# Substitutions in a minibinder against holo-[acyl-carrier-protein] synthase

The target is holo-[acyl-carrier-protein] synthase from Chlorobiaceae.

Target sequence: MVNHCDIGVDIVDIRRIRKSFEKYGDSFLRRVLTEKEISYCKGKKDMMPSVAARFAAKEAISKAVGSGISGGFSWRSVEIDNDEHGKPFMRVLDRSLGIQDSSISLSLSHDGDYAVAFVQIEC

Starting binder: QRNYPYWIKLTVLHAVKDKNGKTRYFKYEMYIPYDRYSTLDELAKEALRLIRESKKEAKAKAQQ

Modelled complex:
Amino acid sequence: MVNHCDIGVDIVDIRRIRKSFEKYGDSFLRRVLTEKEISYCKGKKDMMPSVAARFAAKEAISKAVGSGISGGFSWRSVEIDNDEHGKPFMRVLDRSLGIQDSSISLSLSHDGDYAVAFVQIEC
Amino acid sequence: QRNYPYWIKLTVLHAVKDKNGKTRYFKYEMYIPYDRYSTLDELAKEALRLIRESKKEAKAKAQQ
Repeated sequence: MVNHCDIGVDIVDIRRIRKSFEKYGDSFLRRVLTEKEISYCKGKKDMMPSVAARFAAKEAISKAVGSGISGGFSWRSVEIDNDEHGKPFMRVLDRSLGIQDSSISLSLSHDGDYAVAFVQIEC
Repeated sequence: QRNYPYWIKLTVLHAVKDKNGKTRYFKYEMYIPYDRYSTLDELAKEALRLIRESKKEAKAKAQQ
């Protein structure tokens, strides 16, 4: 059970994400992203900033919960979705994390070569 | 490595080319005063601003 009010942040170099996609194609995307996330990103003129932001968001939440990706948190433990106005929010798919969607605040942004994600878990 | 809710530490490694085409690496550790901003969107914009400024500094150092 997670009892911490904490914040996670991650910064991703979009060029590295782009190189990974150029090398591995859709198999790279499917390893990290859900089908819904892939569909959203592919709807963009350039999908790589959106892909990188989602990668950063998954890293950020893993830091906020204190486990990191390698500590048992998986890329698909959460899913980033967008509301009717395009605002991103985070859905928890792995119920064993003990975190409700309503307790998670998410902000994604990108500029130039970098994407950044901030995640906050409220008590 | 700040664990306090009032400061967020960002670490960025910039890879830039010098005049000779050699890649140089500059590490920056920057801090965002968490309690100065009211939304996560404001924090994200400030993070990107700091990243841009540190890249400009790294480029300038690479030319020295």

Nothing here has been tested at the bench: the structures and all effects on binding are a model's predictions.

## D41E

The first variant lengthens the acidic D41 in the binder's helix. The starting design, our baseline, has no reliable placement on the target, so its residues have no contacts to assign. Predicted binding is weaker with glutamate. The variant's placement is also uncertain, leaving no structural explanation.

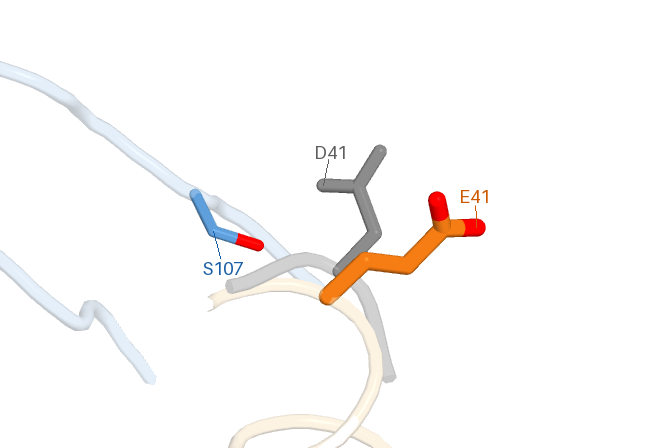
Binder substitution D41E near target S107, with the old side chain in gray, the new one in orange and the target's residues in blue. Throughout, dashed lines are the polar contacts of just the one model drawn; the text counts only contacts that most of the models share.

## D41L

The same aspartate becomes leucine, trading charge for a hydrophobic side chain. This is predicted to be deleterious. The binder still finds no definite site, so we can say only that aspartate is preferred to either replacement in this background.

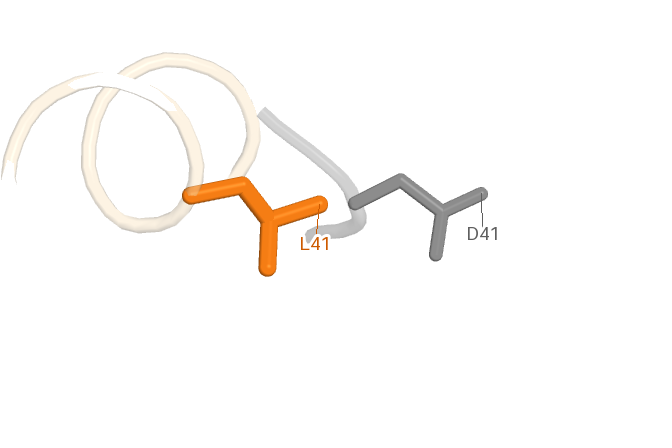
Binder substitution D41L, with the old binder superposed on the new pose and no target residue near enough to draw.

## I32V/L48N

I32 in the binder's second strand shrinks to valine, and helical L48 becomes a polar asparagine. Neither has an assignable partner in the baseline. Together they weaken predicted binding. The docking remains unresolved, and their effects cannot be separated, although asparagine is generally a poorer helix former than leucine.

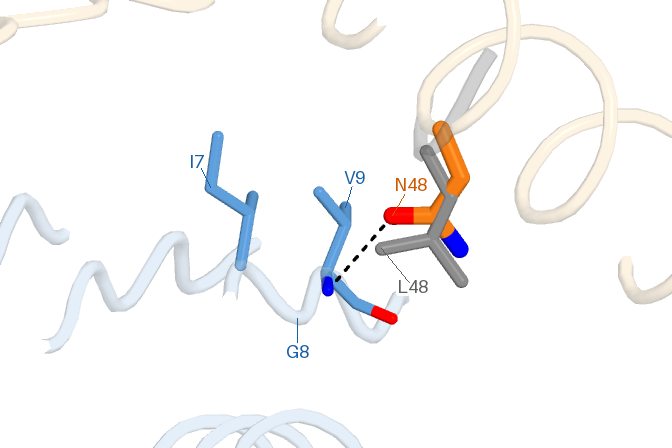
Binder substitution L48N near target I7, G8 and V9, with the old binder superposed on the new pose.

## V12Y

In the binder's first strand, V12, with no established contacts, gives way to a much larger tyrosine. The substitution is predicted to be neutral. The ring does not settle the binder's placement, and valine stays.

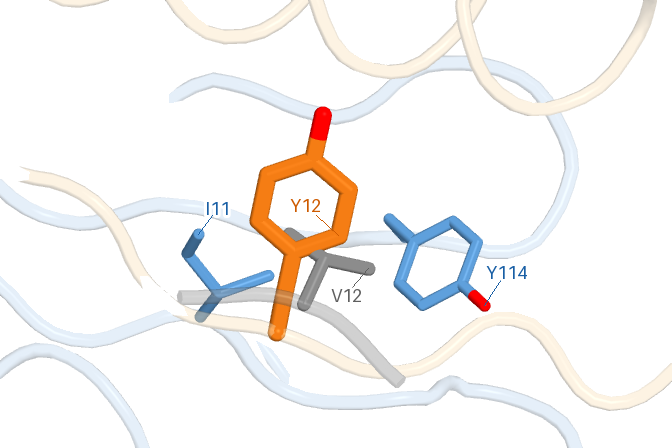
Binder substitution V12Y beside target I11 and Y114.

## P5K

Binder P5, a loop residue likewise without a known partner, becomes a flexible, positively charged lysine. Predicted binding is essentially unchanged. The complex remains ill defined, and the starting design is still the baseline.

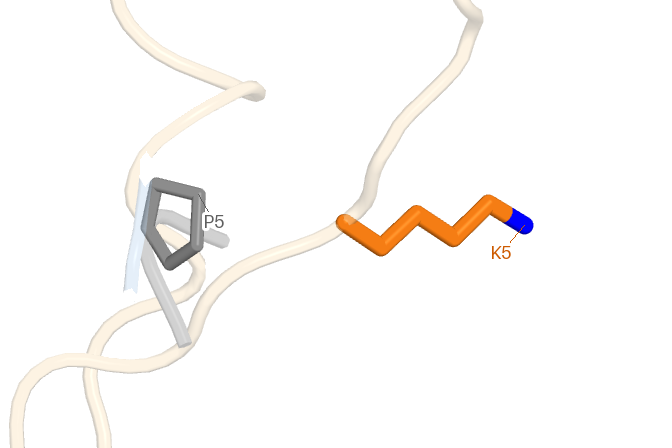
Binder substitution P5K, with the old binder overlaid on the new pose and no target residue within drawing range.

## A44N

A44 in the binder's helix, whose contacts are also undefined, becomes asparagine. Predicted binding is far stronger, and this variant becomes the baseline.

The binder now docks convincingly against the target's strands. N44 hydrogen-bonds to the backbone of target S107 and V116 and to the side chains of S107 and S109, while resting against V116 and F118. An amide can both donate and accept hydrogen bonds, which alanine's methyl cannot, and satisfying these polar groups probably fixes the helix in place.

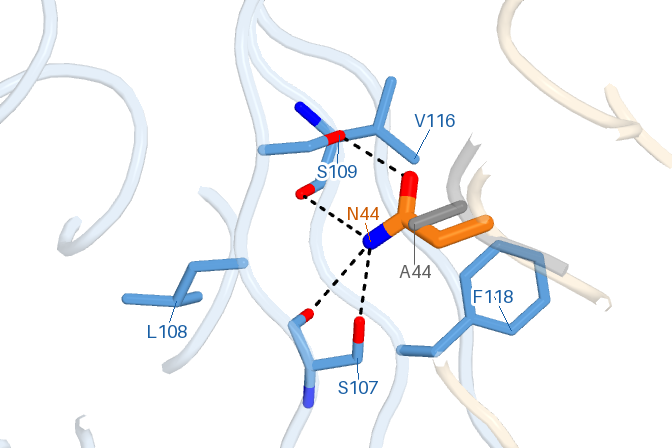
Binder substitution A44N among target S107, S109, V116 and F118.

## N44Y

Tyrosine replaces binder N44, the amide bonded to target S107, S109 and V116. The change is predicted to be strongly deleterious. The binder no longer has a dependable placement, probably because the bulky ring can neither fit the same space nor reproduce the amide's hydrogen bonds. N44 is retained.

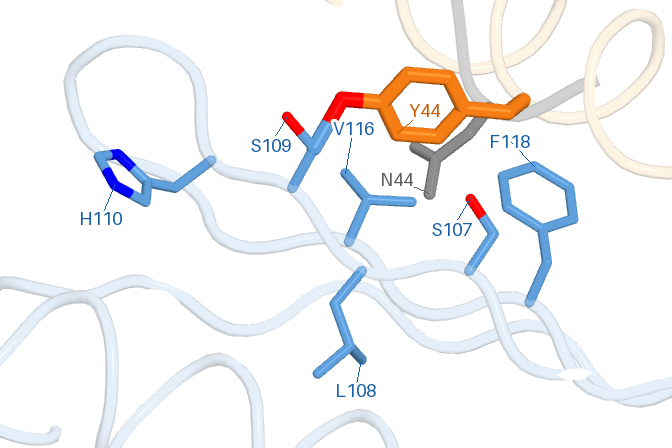
Binder substitution N44Y with target S107, S109, V116 and F118.

## L13E

Binder L13, in the first strand, hydrogen-bonds through its backbone to target Y114. Replacing it with glutamate is predicted to be beneficial, and L13E joins A44N in the baseline.

The backbone bond persists, and elsewhere binder D41 gains a salt bridge with target K87. E13 itself makes no new contact, so its local interactions do not explain the gain. A charged side chain may simply suit a position where leucine had no target surface to cover.

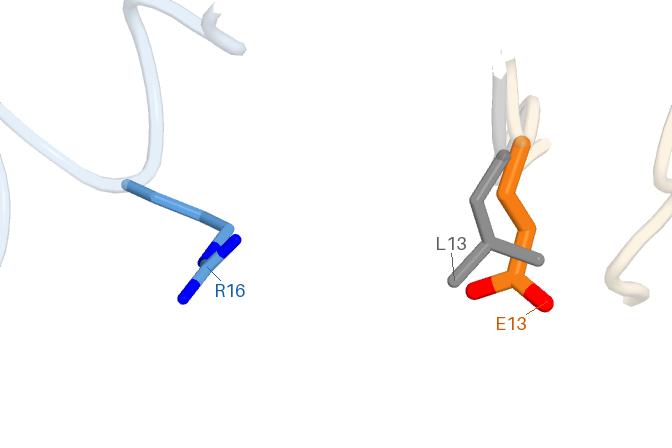
Binder substitution L13E near target R16.

## Y34Q

Y34, in the binder's second strand, lies against target H4 and I7. With glutamine in its place, predicted binding is much weaker. Q34 only grazes target V2, N3, H4 and I7, suggesting that a flexible polar side chain is a poor substitute for the ring's nonpolar surface. The baseline keeps tyrosine.

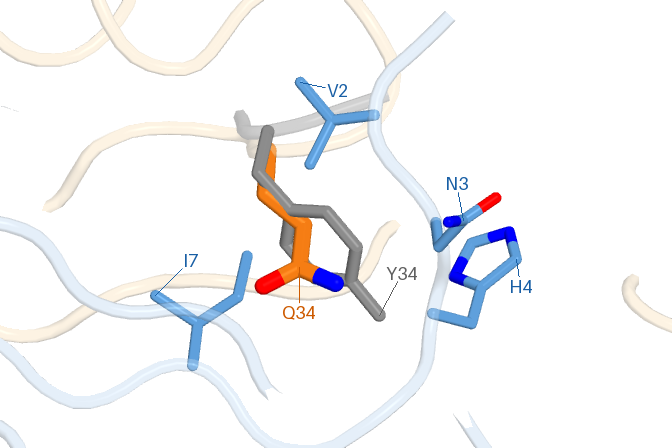
Binder substitution Y34Q alongside target V2, N3, H4 and I7.

## Y6E/N44I

Binder Y6, a first-strand residue with no lasting target contact, becomes glutamate, while N44, bonded to target S107, S109 and V116, becomes isoleucine. The pair is predicted to be deleterious and is not kept.

E6 also finds no partner. I44 sits against target S107, L108, S109, V116 and F118 but makes none of the amide's hydrogen bonds. That loss plausibly outweighs a new hydrogen bond from binder Y34 to target Q120, though Y6E may contribute too.

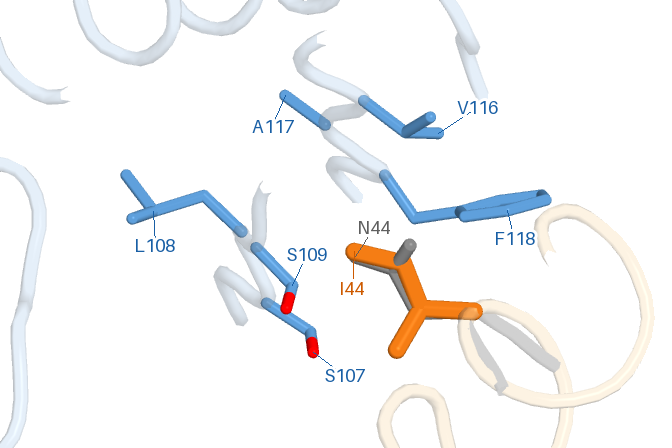
Binder substitution N44I among target S107, L108, S109, V116 and F118.

## H14D

H14, in the binder's first strand, both hydrogen-bonds to target Y114 and leans against it. Changing it to aspartate greatly weakens predicted binding. D14 holds no stable contact, the binder shifts, and its N44 loses the hydrogen bond to target S109. The histidine therefore seems to help position the helix as well as its own strand, and it stays.

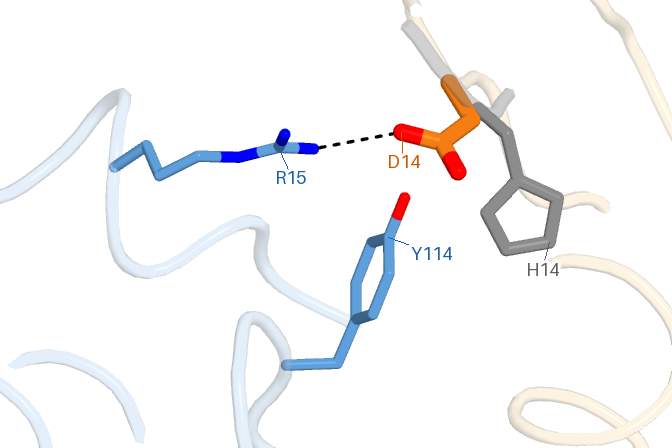
Binder substitution H14D beside target R15 and Y114.

## T11S/K55N

Serine replaces binder T11, which brushes target I11 from the first strand, and asparagine replaces helical K55, which forms a salt bridge with target D113. Predicted binding is weaker, so the baseline stands.

S11 keeps the same glancing contact, whereas the shorter, uncharged N55 loses hold of the target. Binder Y34 gains a hydrogen bond to target Q120. The missing salt bridge is the likelier cause of the decline, but neither substitution is tested alone.

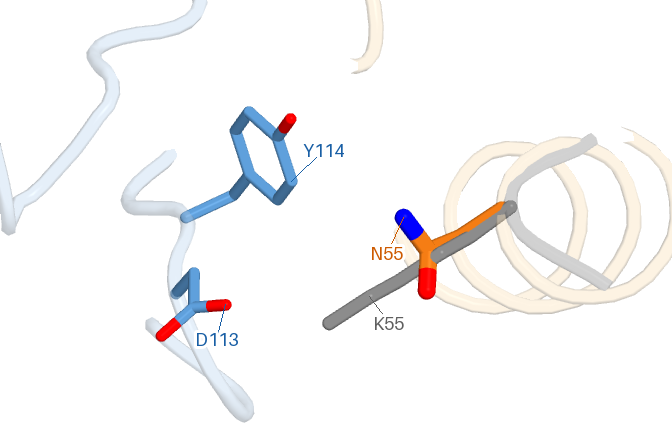
Binder substitution K55N near target D113 and Y114.

## D35V

Binder D35, in a loop that only skims target M1, becomes valine. The predicted effect is neutral, and the substitution is not carried forward. V35 has no persistent contact, so the aspartate's faint one probably contributes little.

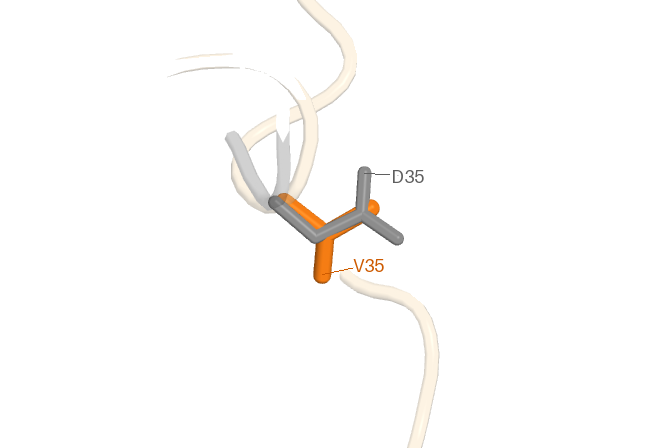
Binder substitution D35V, with no target residue close enough to show.

## L40F

L40, in the binder's helix, nestles against target S105, L106, F118, V119 and Q120. Phenylalanine here is predicted to be highly deleterious. The model can no longer place the binder reliably. Since both side chains are hydrophobic, the likely problem is shape: a larger, rigid ring may not fit where leucine does. L40 remains.

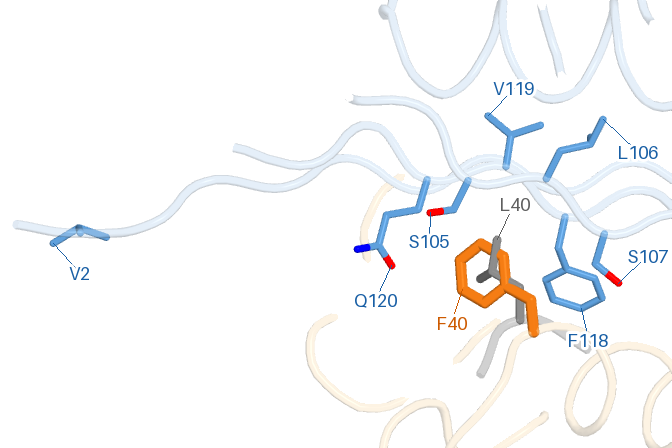
Binder substitution L40F with target S105, L106, F118, V119 and Q120.

## Y34I

Binder Y34, resting on target H4 and I7, now becomes isoleucine. Predicted binding stays about the same, and tyrosine is kept. I34 makes only slight contact with target I7. Glutamine also loses close packing yet fares much worse, so contacts alone do not explain the difference. Hydrophobicity, or the preference for strands that isoleucine and tyrosine share, may be what matters.

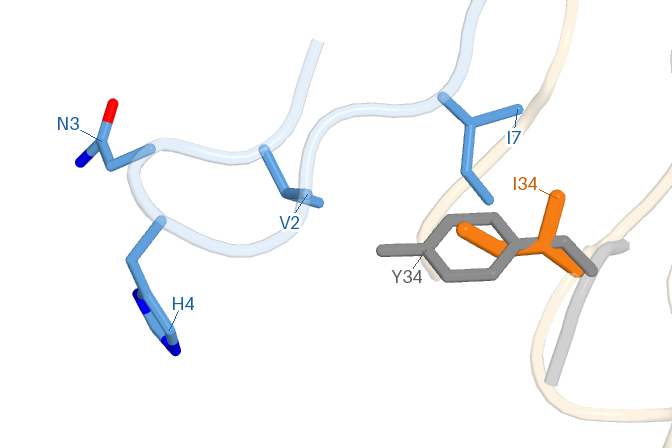
Binder substitution Y34I alongside target V2, N3, H4 and I7.

## L10V/D35T

Binder L10, which contacts target V9 and I11 from the first strand, shortens to valine, and loop residue D35, at the edge of target M1, becomes threonine. The combination is predicted to be beneficial and becomes the baseline.

V10 retains only the contact with target I11, and T35 has no regular partner, so the gain is not evident from the contacts. Valine's preference for strands could help, but neither substitution can take the credit alone.

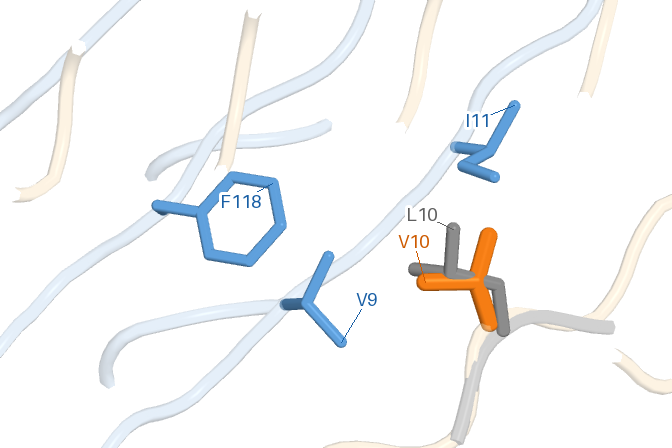
Binder substitution L10V near target V9, I11 and F118.

## L10V/L13E/D35T/A44N

The best design carries these four substitutions, and its predicted binding is far stronger than that of the start, with a well-defined modelled interface.

Final binder: QRNYPYWIKVTVEHAVKDKNGKTRYFKYEMYIPYTRYSTLDELNKEALRLIRESKKEAKAKAQQ

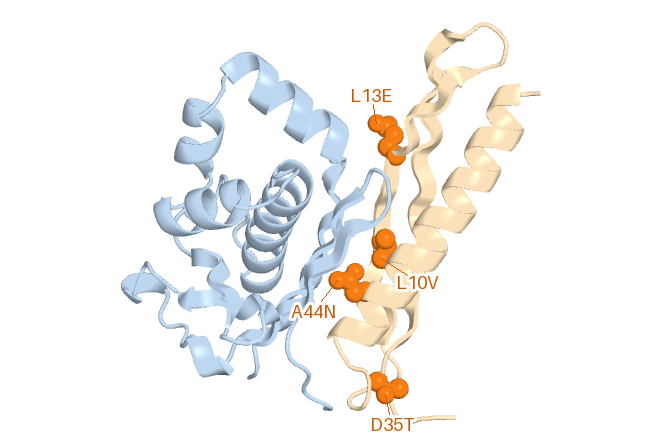
The whole final complex, with the target in pale blue, the binder in pale orange and the side chains that differ from the start as orange spheres.

The predictions favor a binder helix laid against the target's strands, with asparagine at position 44 bonding to target S107, S109 and the V116 backbone. Around it they favor aliphatic side chains: binder L40, L43 and A47 against target F118, L48 against V116, and I51 against I11 and Y114. Polar contacts complete this face, with binder D41 hydrogen-bonded to target S107 in the final model, and the basic R52 and K55 paired with target D111 and D113, respectively.

On the binder's first strand, the favored arrangement has H14 and the E13 backbone holding target Y114, while binder I8, V10 and V12 cover the hydrophobic patch around target I7, V9 and I11. Binder position 34, near target I7, accepts tyrosine or isoleucine. The roles of binder I8, L43, A47, I51 and R52 rest on modelled contacts alone, since no variant changes them.

In the binder, the predictions argue most strongly against an aromatic ring at 40 or 44, aspartate at 14 and glutamine at 34. More tentatively, because the evidence comes from paired substitutions, they also disfavor a purely hydrophobic residue at 44 and loss of the positive charge at 55.